A glutamate stood out among the largely nonpolar strand residues of the site on the target, a porin family protein from Gammaproteobacteria. Its backbone was hydrogen-bonded to a serine of the starting design, a 73-residue helical minibinder. All structures and binding changes described here were computed rather than measured.

Target sequence: MAKIKCISVLLLVLTCPFNSFSKQKIAVFLGSPMSGLQYQQDDLRFSLGLKDFGIAFDQTFSVAALLEKPKLAPLYVYLGAQLVDHHKHKVAVRSGIGFQQPFEQIILYAELGPSLYVVEDVDIKLEASLGIKIDF

Starting binder sequence: SFLDYIEKLVDEALKEAENIKDEELREIAKVTLRNMKKFIQIAKKEDPSEEDVAIMGTALTAASDGVIRILNN

In silico complex, binder last:
């Protein structure tokens, strides 16, 4: 596969969400299977695991919007895929529920949910993250 | 309902957690599962209050911490 063609496709996909109306968040998190950094633009989220190495790509959905109940604004669900540099469990579909609590310029969050691992062995694991994110 | 089914699974897991031999791991597992159950119990409400949502947030945070601690054991 040509590196230039792959990079061009990725750049085209990534540049489409960068308009003047999008909201962006940067986060640090501690979790299982990985701890690291996150970048979120609107409802699309990219995670980079630094311990254990990995990547994840999620879409988030507001529970308040889904259920038309504004009091649920701190709650969201996420659904995505992940690759983790583990001996046995490398590729998963990830999902779960999150809670976020704003404090001034920072947002504290916690996430919990199942991941379905699909390479070599099929396995379901309960996974979690705790983190801090900043709107900008 | 789906939430009733998940609560039953958490209750069964709580019974199995009593069989964990390591005392420290047993307590972490029980606290984790109790917080999951608390979250589910509130999630079944039709009209949760703002206090209910705050308790859900606390329960989710405690359960997430528990899962991370179990996996790092």

The binder's third helix lay across the target's strands, assisted by the second helix and the loop between them. Each mutant was made from, and compared with, the best binder so far, termed the working design.

The first mutant combined Met36→Arg in helix 2 with Thr61→Asp in helix 3. The methionine had rested on target Leu112 and Leu126, and the threonine on target Ala110. Following these mutations, the complex was predicted to be far less stable. No reliable binding arrangement emerged, possibly because charged groups would have to shed water against nonpolar partners, although neither mutation was tested alone.

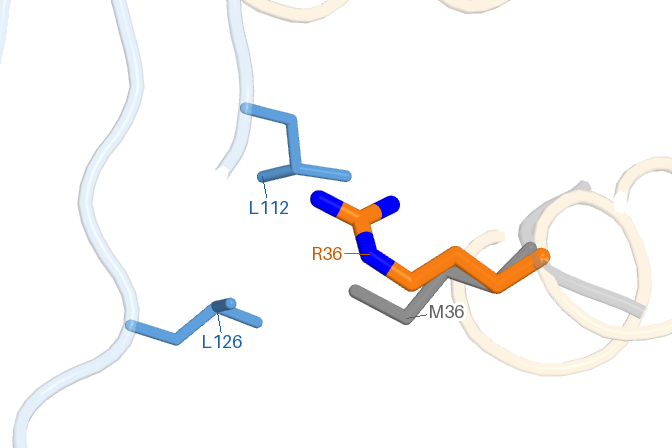
Met36→Arg overlaid on the earlier pose near target Leu112 and Leu126, with the old side chain gray, the new one orange and target residues blue. Throughout, dashed lines are the polar contacts of just the one model drawn; a bond that most other predictions lack is treated as absent in the text.

Asp47→Trp replaced a loop residue that only grazed target Lys71. This variant was dropped, as it was predicted to bind far worse. Its position on the target was uncertain. The slight original contact did not explain the loss, though aspartate may have helped shape the binder's loop.

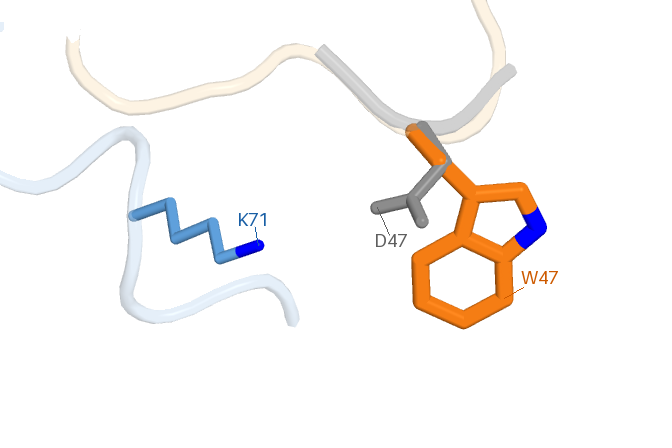
Asp47→Trp overlaid on the earlier pose, beside target Lys71.

Thr61→Arg changed only the helix 3 residue that sat against target Ala110. For this mutation, computed binding was far lower, and the new contacts could not be assigned. A long, charged side chain probably suited this nonpolar patch less well than the compact threonine.

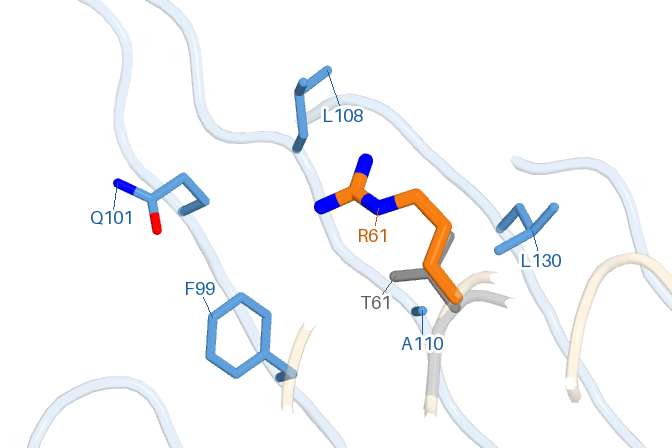
Thr61→Arg overlaid on the earlier pose, near target Phe99, Ala110 and Leu130.

Ile68→Ser altered a helix 3 residue that covered target Gly31, Ala128, Ser129 and Leu130. In short, the prediction was far worse. The binder had no well-defined placement, suggesting that a small, polar serine could not replace the hydrophobic bulk that isoleucine laid over these mostly small residues.

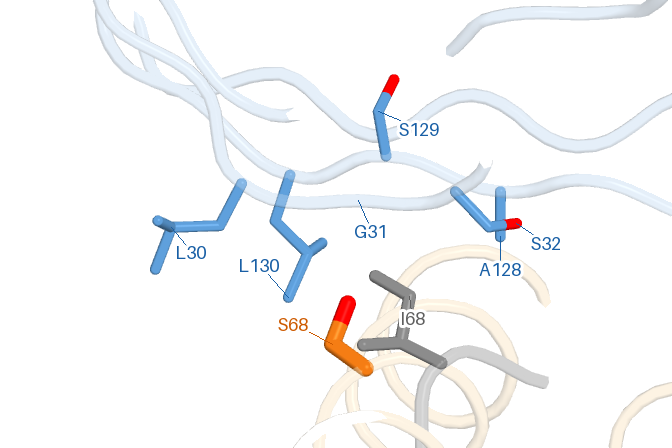
Ile68→Ser with target Gly31, Ala128, Ser129 and Leu130.

Pro48→Lys removed a loop proline that lightly touched target Lys71 and Leu72. Relative to the working design, the predicted outcome was a large loss, with no dependable model of the complex. Proline restricts the backbone, so its value may have lain in holding the loop's shape more than in its marginal contacts.

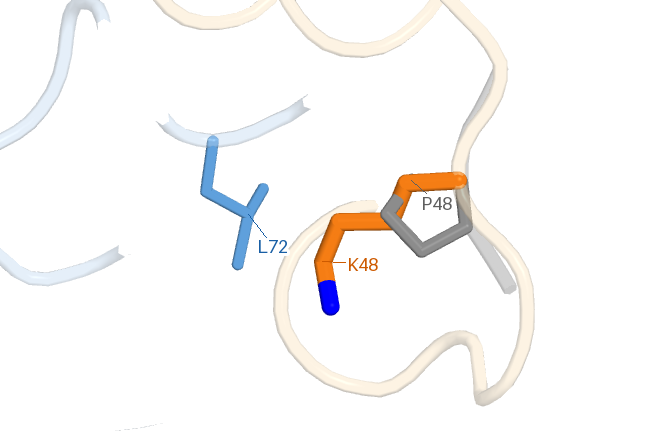
Pro48→Lys overlaid on the earlier pose, beside target Leu72.

Gly57→Ala added a methyl group where helix 3 just brushed target Phe99. After this mutation, the modelled complex was much less stable, and its geometry was unresolved. Alanine normally favors a helix more than glycine does, so a lack of room was a plausible cause, though the faint contact did not establish it.

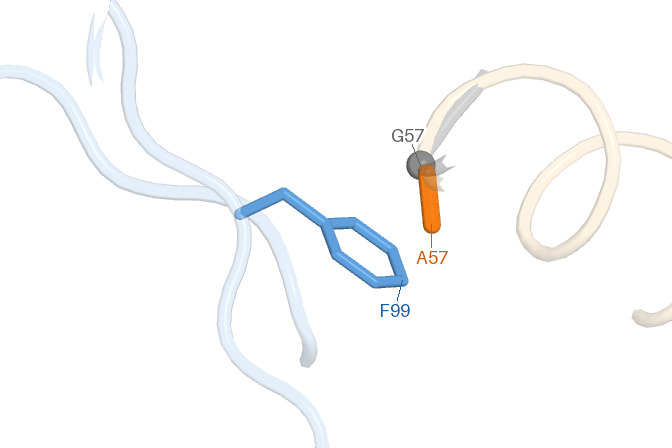
Gly57→Ala overlaid on the earlier pose, beside target Phe99.

Glu46→Arg in the loop was paired with Met56→Arg in helix 3. The glutamate had formed a backbone hydrogen bond with target Lys69, while the methionine lay against target Leu75. The variant was rejected, with far weaker predicted binding and no trustworthy placement. Added positive charge near target Lys69 and Lys71, the loss of a hydrophobic contact, or both could have been responsible.

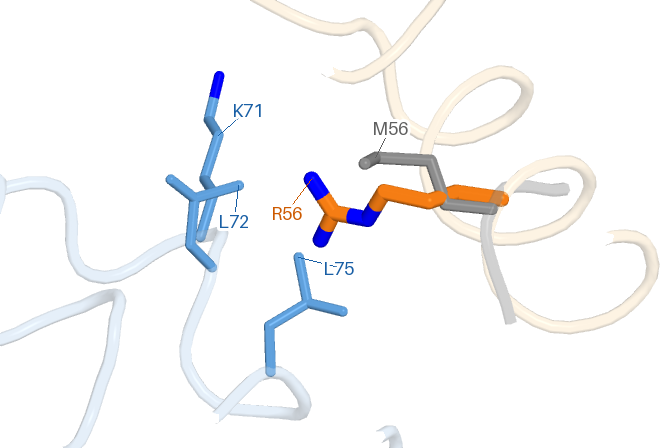
Met56→Arg overlaid on the earlier pose, near target Lys71, Leu72 and Leu75.

Thr61→Tyr and Ser64→Trp introduced aromatic rings on helix 3. The threonine had contacted target Ala110, and the serine had hydrogen-bonded to the backbone of target Glu111 while touching Leu130. For this pair, expected binding was much lower. No clear interface formed in the model, perhaps because one or both rings held the helix away from the strands.

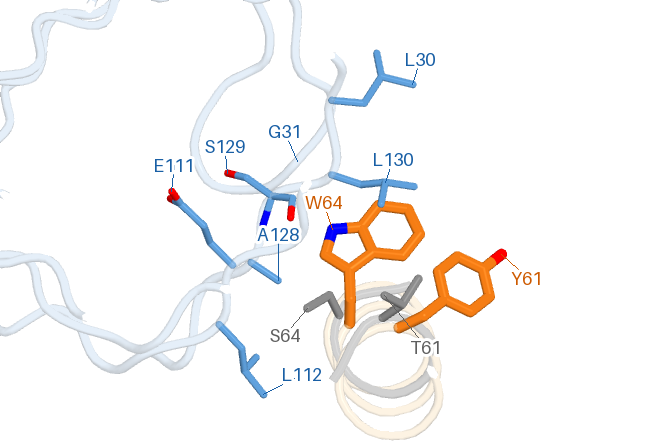
Ser64→Trp and Thr61→Tyr with target Glu111, Leu112, Ala128 and Leu130.

Pro48→Asp was combined with Val67→Leu. The loop proline had skimmed target Lys71 and Leu72, whereas the helix 3 valine nestled against target Leu112, Leu126, Glu127 and Ala128. Put briefly, the computed result was far worse, and it yielded no reliable contacts. The earlier loss with Pro48→Lys made removal of the proline a sufficient explanation, but this mutant could not separate the two effects.

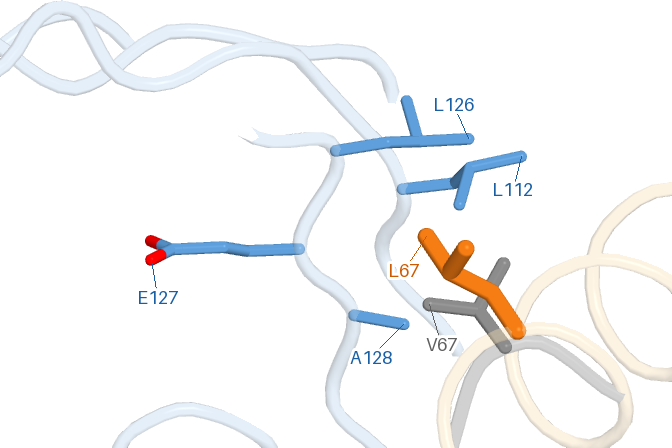
Val67→Leu overlaid on the earlier pose, with target Leu112, Leu126, Glu127 and Ala128.

Met36→Ile and Ile68→Asn changed a residue on each contacting helix. The methionine had met target Leu112 and Leu126, and the isoleucine had spanned target Gly31 and Ala128 through Leu130. Against the working design, the predicted outcome was a loss, and the binder's placement was doubtful. As with serine, a polar residue at binder position 68 may have weakened hydrophobic packing, although its effect was not isolated.

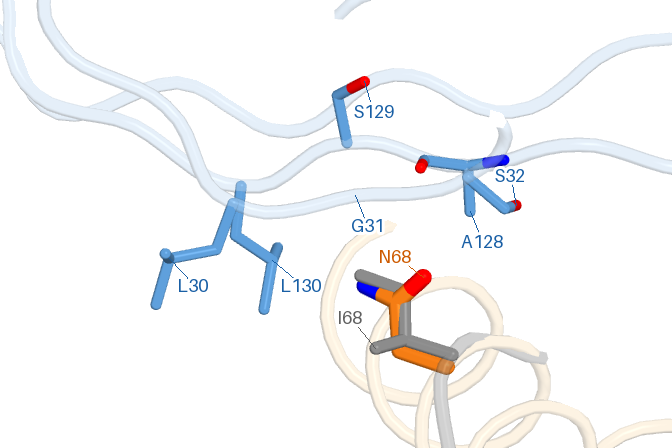
Ile68→Asn with target Gly31, Ala128, Ser129 and Leu130.

Glu46→Ile accompanied Leu60→Pro. The loop glutamate had made its backbone hydrogen bond with target Lys69, and the leucine had reached target Ile97, Gly98, Phe99 and Leu112. Following these mutations, the computed complex was far less stable and lacked a settled arrangement. Proline has no backbone amide hydrogen and could have distorted the middle of helix 3 while removing a broad contact, though the loop mutation may also have contributed.

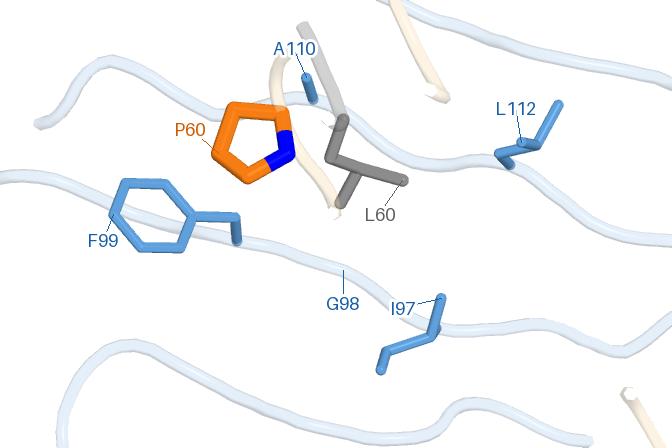
Leu60→Pro with target Ile97, Gly98, Phe99 and Leu112.

Asp47→Val and Leu71→Arg altered two peripheral residues. The loop aspartate had grazed target Lys71, and the leucine near the end of helix 3 had brushed target Ser32 and Leu126. This variant was discarded because its predicted binding was much worse. Its contacts could not be determined. Losing Asp47 again coincided with a large decline, consistent with a structural role in the loop, but an effect of the arginine could not be excluded.

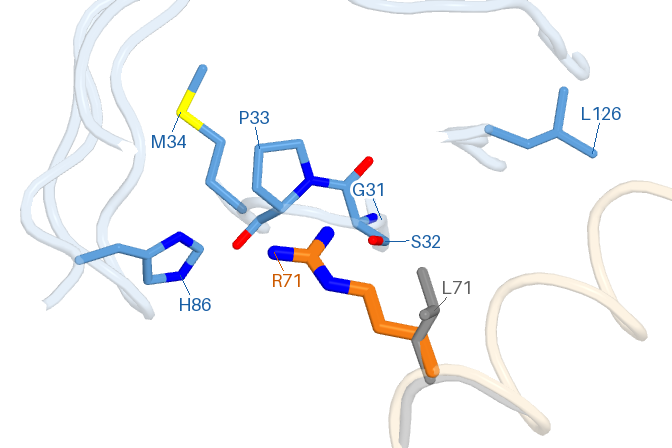
Leu71→Arg overlaid on the earlier pose, near target Ser32, Met34, His86 and Leu126.

Val67→Leu was then made alone, where valine contacted target Leu112, Leu126, Glu127 and Ala128. For this mutation, predicted binding was higher, and the mutant became the working design. Leucine kept the same partners. Elsewhere, binder Asn72 gained a hydrogen bond to the backbone of target Gly31, and binder Leu60 lost contact with target Leu112. The longer, more helix-favoring leucine may have seated the helix slightly differently. The result also pointed to Pro48→Asp as the cause of the loss when the two were combined.

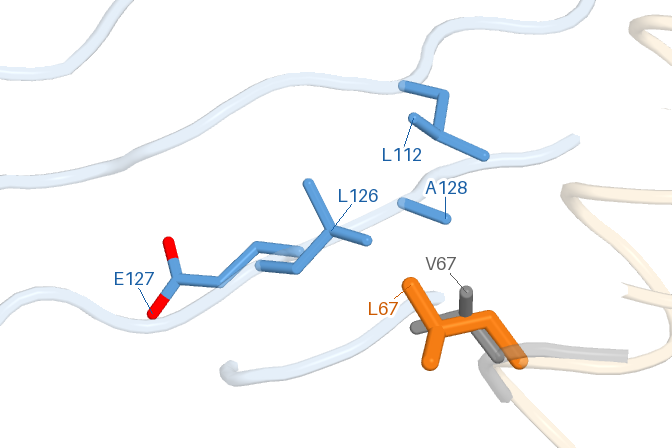
Val67→Leu with target Leu112, Leu126, Glu127 and Ala128.

Met36→Ile was next combined with Leu71→Asn. In the current working design, the methionine rested on target Leu126 and the leucine on target Ser32. In a word, the prediction was better, and both mutations were carried forward. Binder Ile36 touched target Leu112 instead. Binder Asn71 stayed against target Ser32 and hydrogen-bonded both to it and to the backbone of target Leu126, while binder Asn72 lost its bond to target Gly31. A short amide seemed to suit this polar edge, but the gain could not be assigned to either mutation alone.

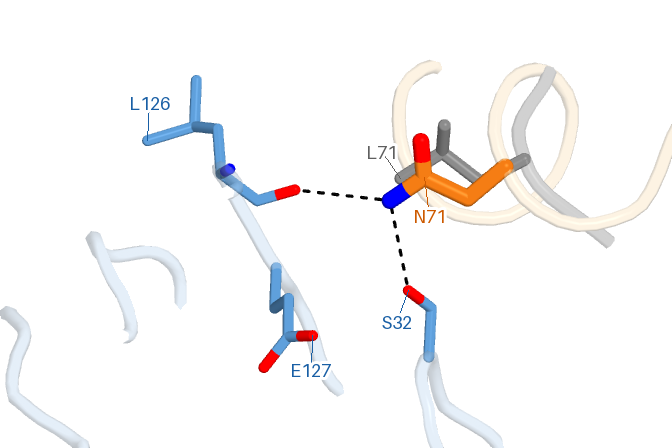
Leu71→Asn with target Ser32, Leu126 and Glu127.

Phe39→Tyr added a hydroxyl to the helix 2 ring that lay on target Leu75 and Ile97. Compared with the working design, the computed outcome was a large loss. No credible bound arrangement was found. The hydroxyl may have been forced against nonpolar side chains without a hydrogen-bonding partner.

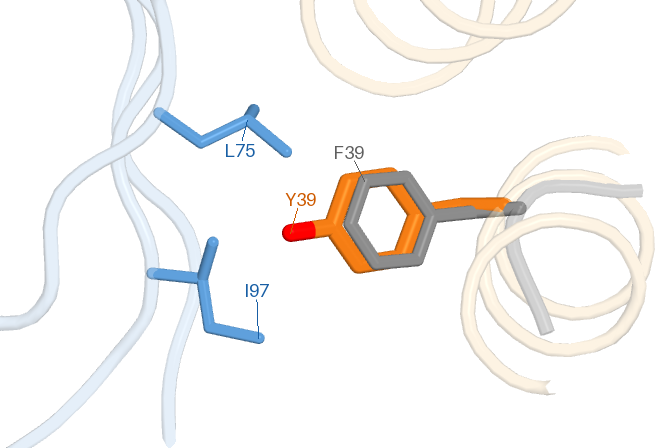
Phe39→Tyr with target Leu75 and Ile97.

Phe2→Leu was made together with Asp65→Glu. The helix 1 phenylalanine had no consistent target contact, and the helix 3 aspartate only just reached target Leu130. Following these mutations, the complex was predicted to be more stable, and both entered the working design. Binder Leu2 still had no steady contact, Glu65 settled against target Leu130, and binder Asn72 regained its hydrogen bond to the backbone of target Gly31. Glutamate's extra methylene and stronger helix preference offered a plausible explanation, although an indirect contribution from Leu2 remained possible.

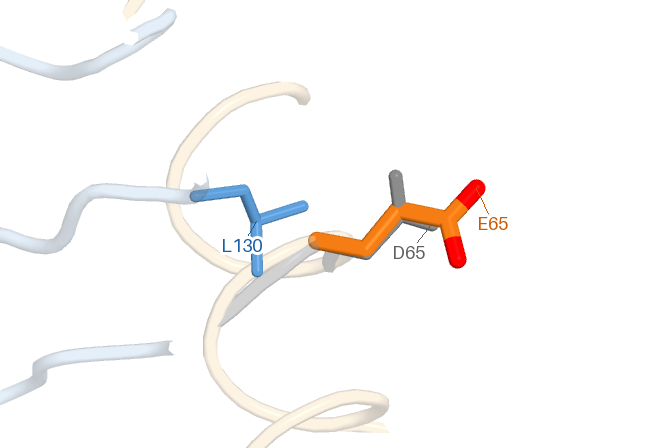
Asp65→Glu with target Leu130.

Val53→Leu and Ser64→Asn both lay on helix 3. The valine had rested on target Pro74, and the serine had touched target Leu130 while hydrogen-bonding to the backbone of target Glu111. The variant was dropped, with far worse predicted binding and no reliable interface. As with tryptophan, a larger residue at binder position 64 may have lacked room, although neither replacement of this serine was tested alone.

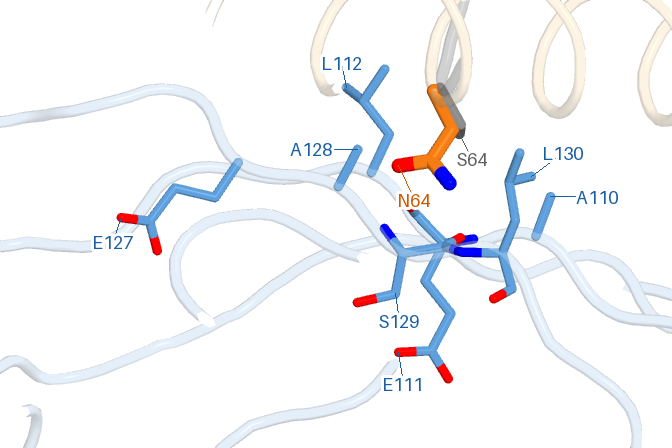
Ser64→Asn overlaid on the earlier pose, near target Glu111, Leu112 and Leu130.

The best design overall carried Phe2→Leu, Met36→Ile, Asp65→Glu, Val67→Leu and Leu71→Asn. It was predicted to bind far better than the starting design, and its interface was modelled with confidence.

Final binder sequence: SLLDYIEKLVDEALKEAENIKDEELREIAKVTLRNIKKFIQIAKKEDPSEEDVAIMGTALTAASEGLIRINNN

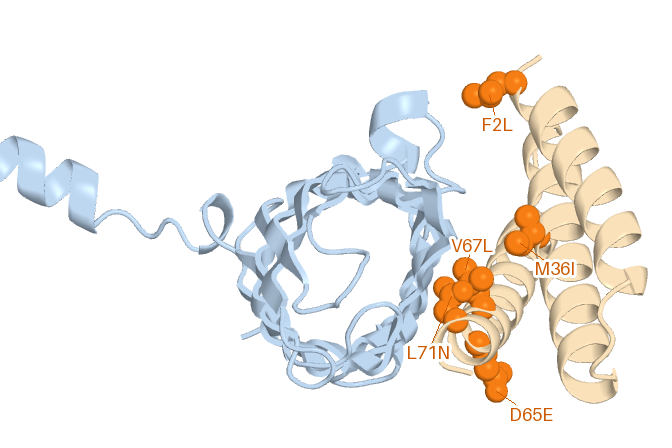
The final complex, with the target pale blue, the binder pale orange and side chains that differ from the start as orange spheres.

Taken together, the predictions favored a close-fitting hydrophobic face against the target's strands. Binder Leu60 covered target Ile97 through Phe99, binder Leu67 met target Leu112 and Leu126 through Ala128, and binder Ile68 covered target Gly31 and Ala128 through Leu130. The binder's nonpolar Ile36, Phe39, Val53 and Met56 extended this face. Its polar anchors were small and neutral: Ser64 bonded to the backbone of target Glu111, Asn71 to target Ser32 and the Leu126 backbone, and Asn72 to the backbone of target Gly31. Binder Glu65 supplied the length to reach target Leu130, and binder Glu46 kept a backbone hydrogen bond with target Lys69.

The predictions also favored retaining the binder's compact Gly57 and Thr61 and its loop residues Asp47 and Pro48, despite their limited contacts. Single mutations argued against a hydroxyl on the Phe39 ring and a small polar residue at binder position 68. Paired mutations argued, less directly, against charge at binder positions 36 and 56, proline within helix 3, and added bulk at position 64.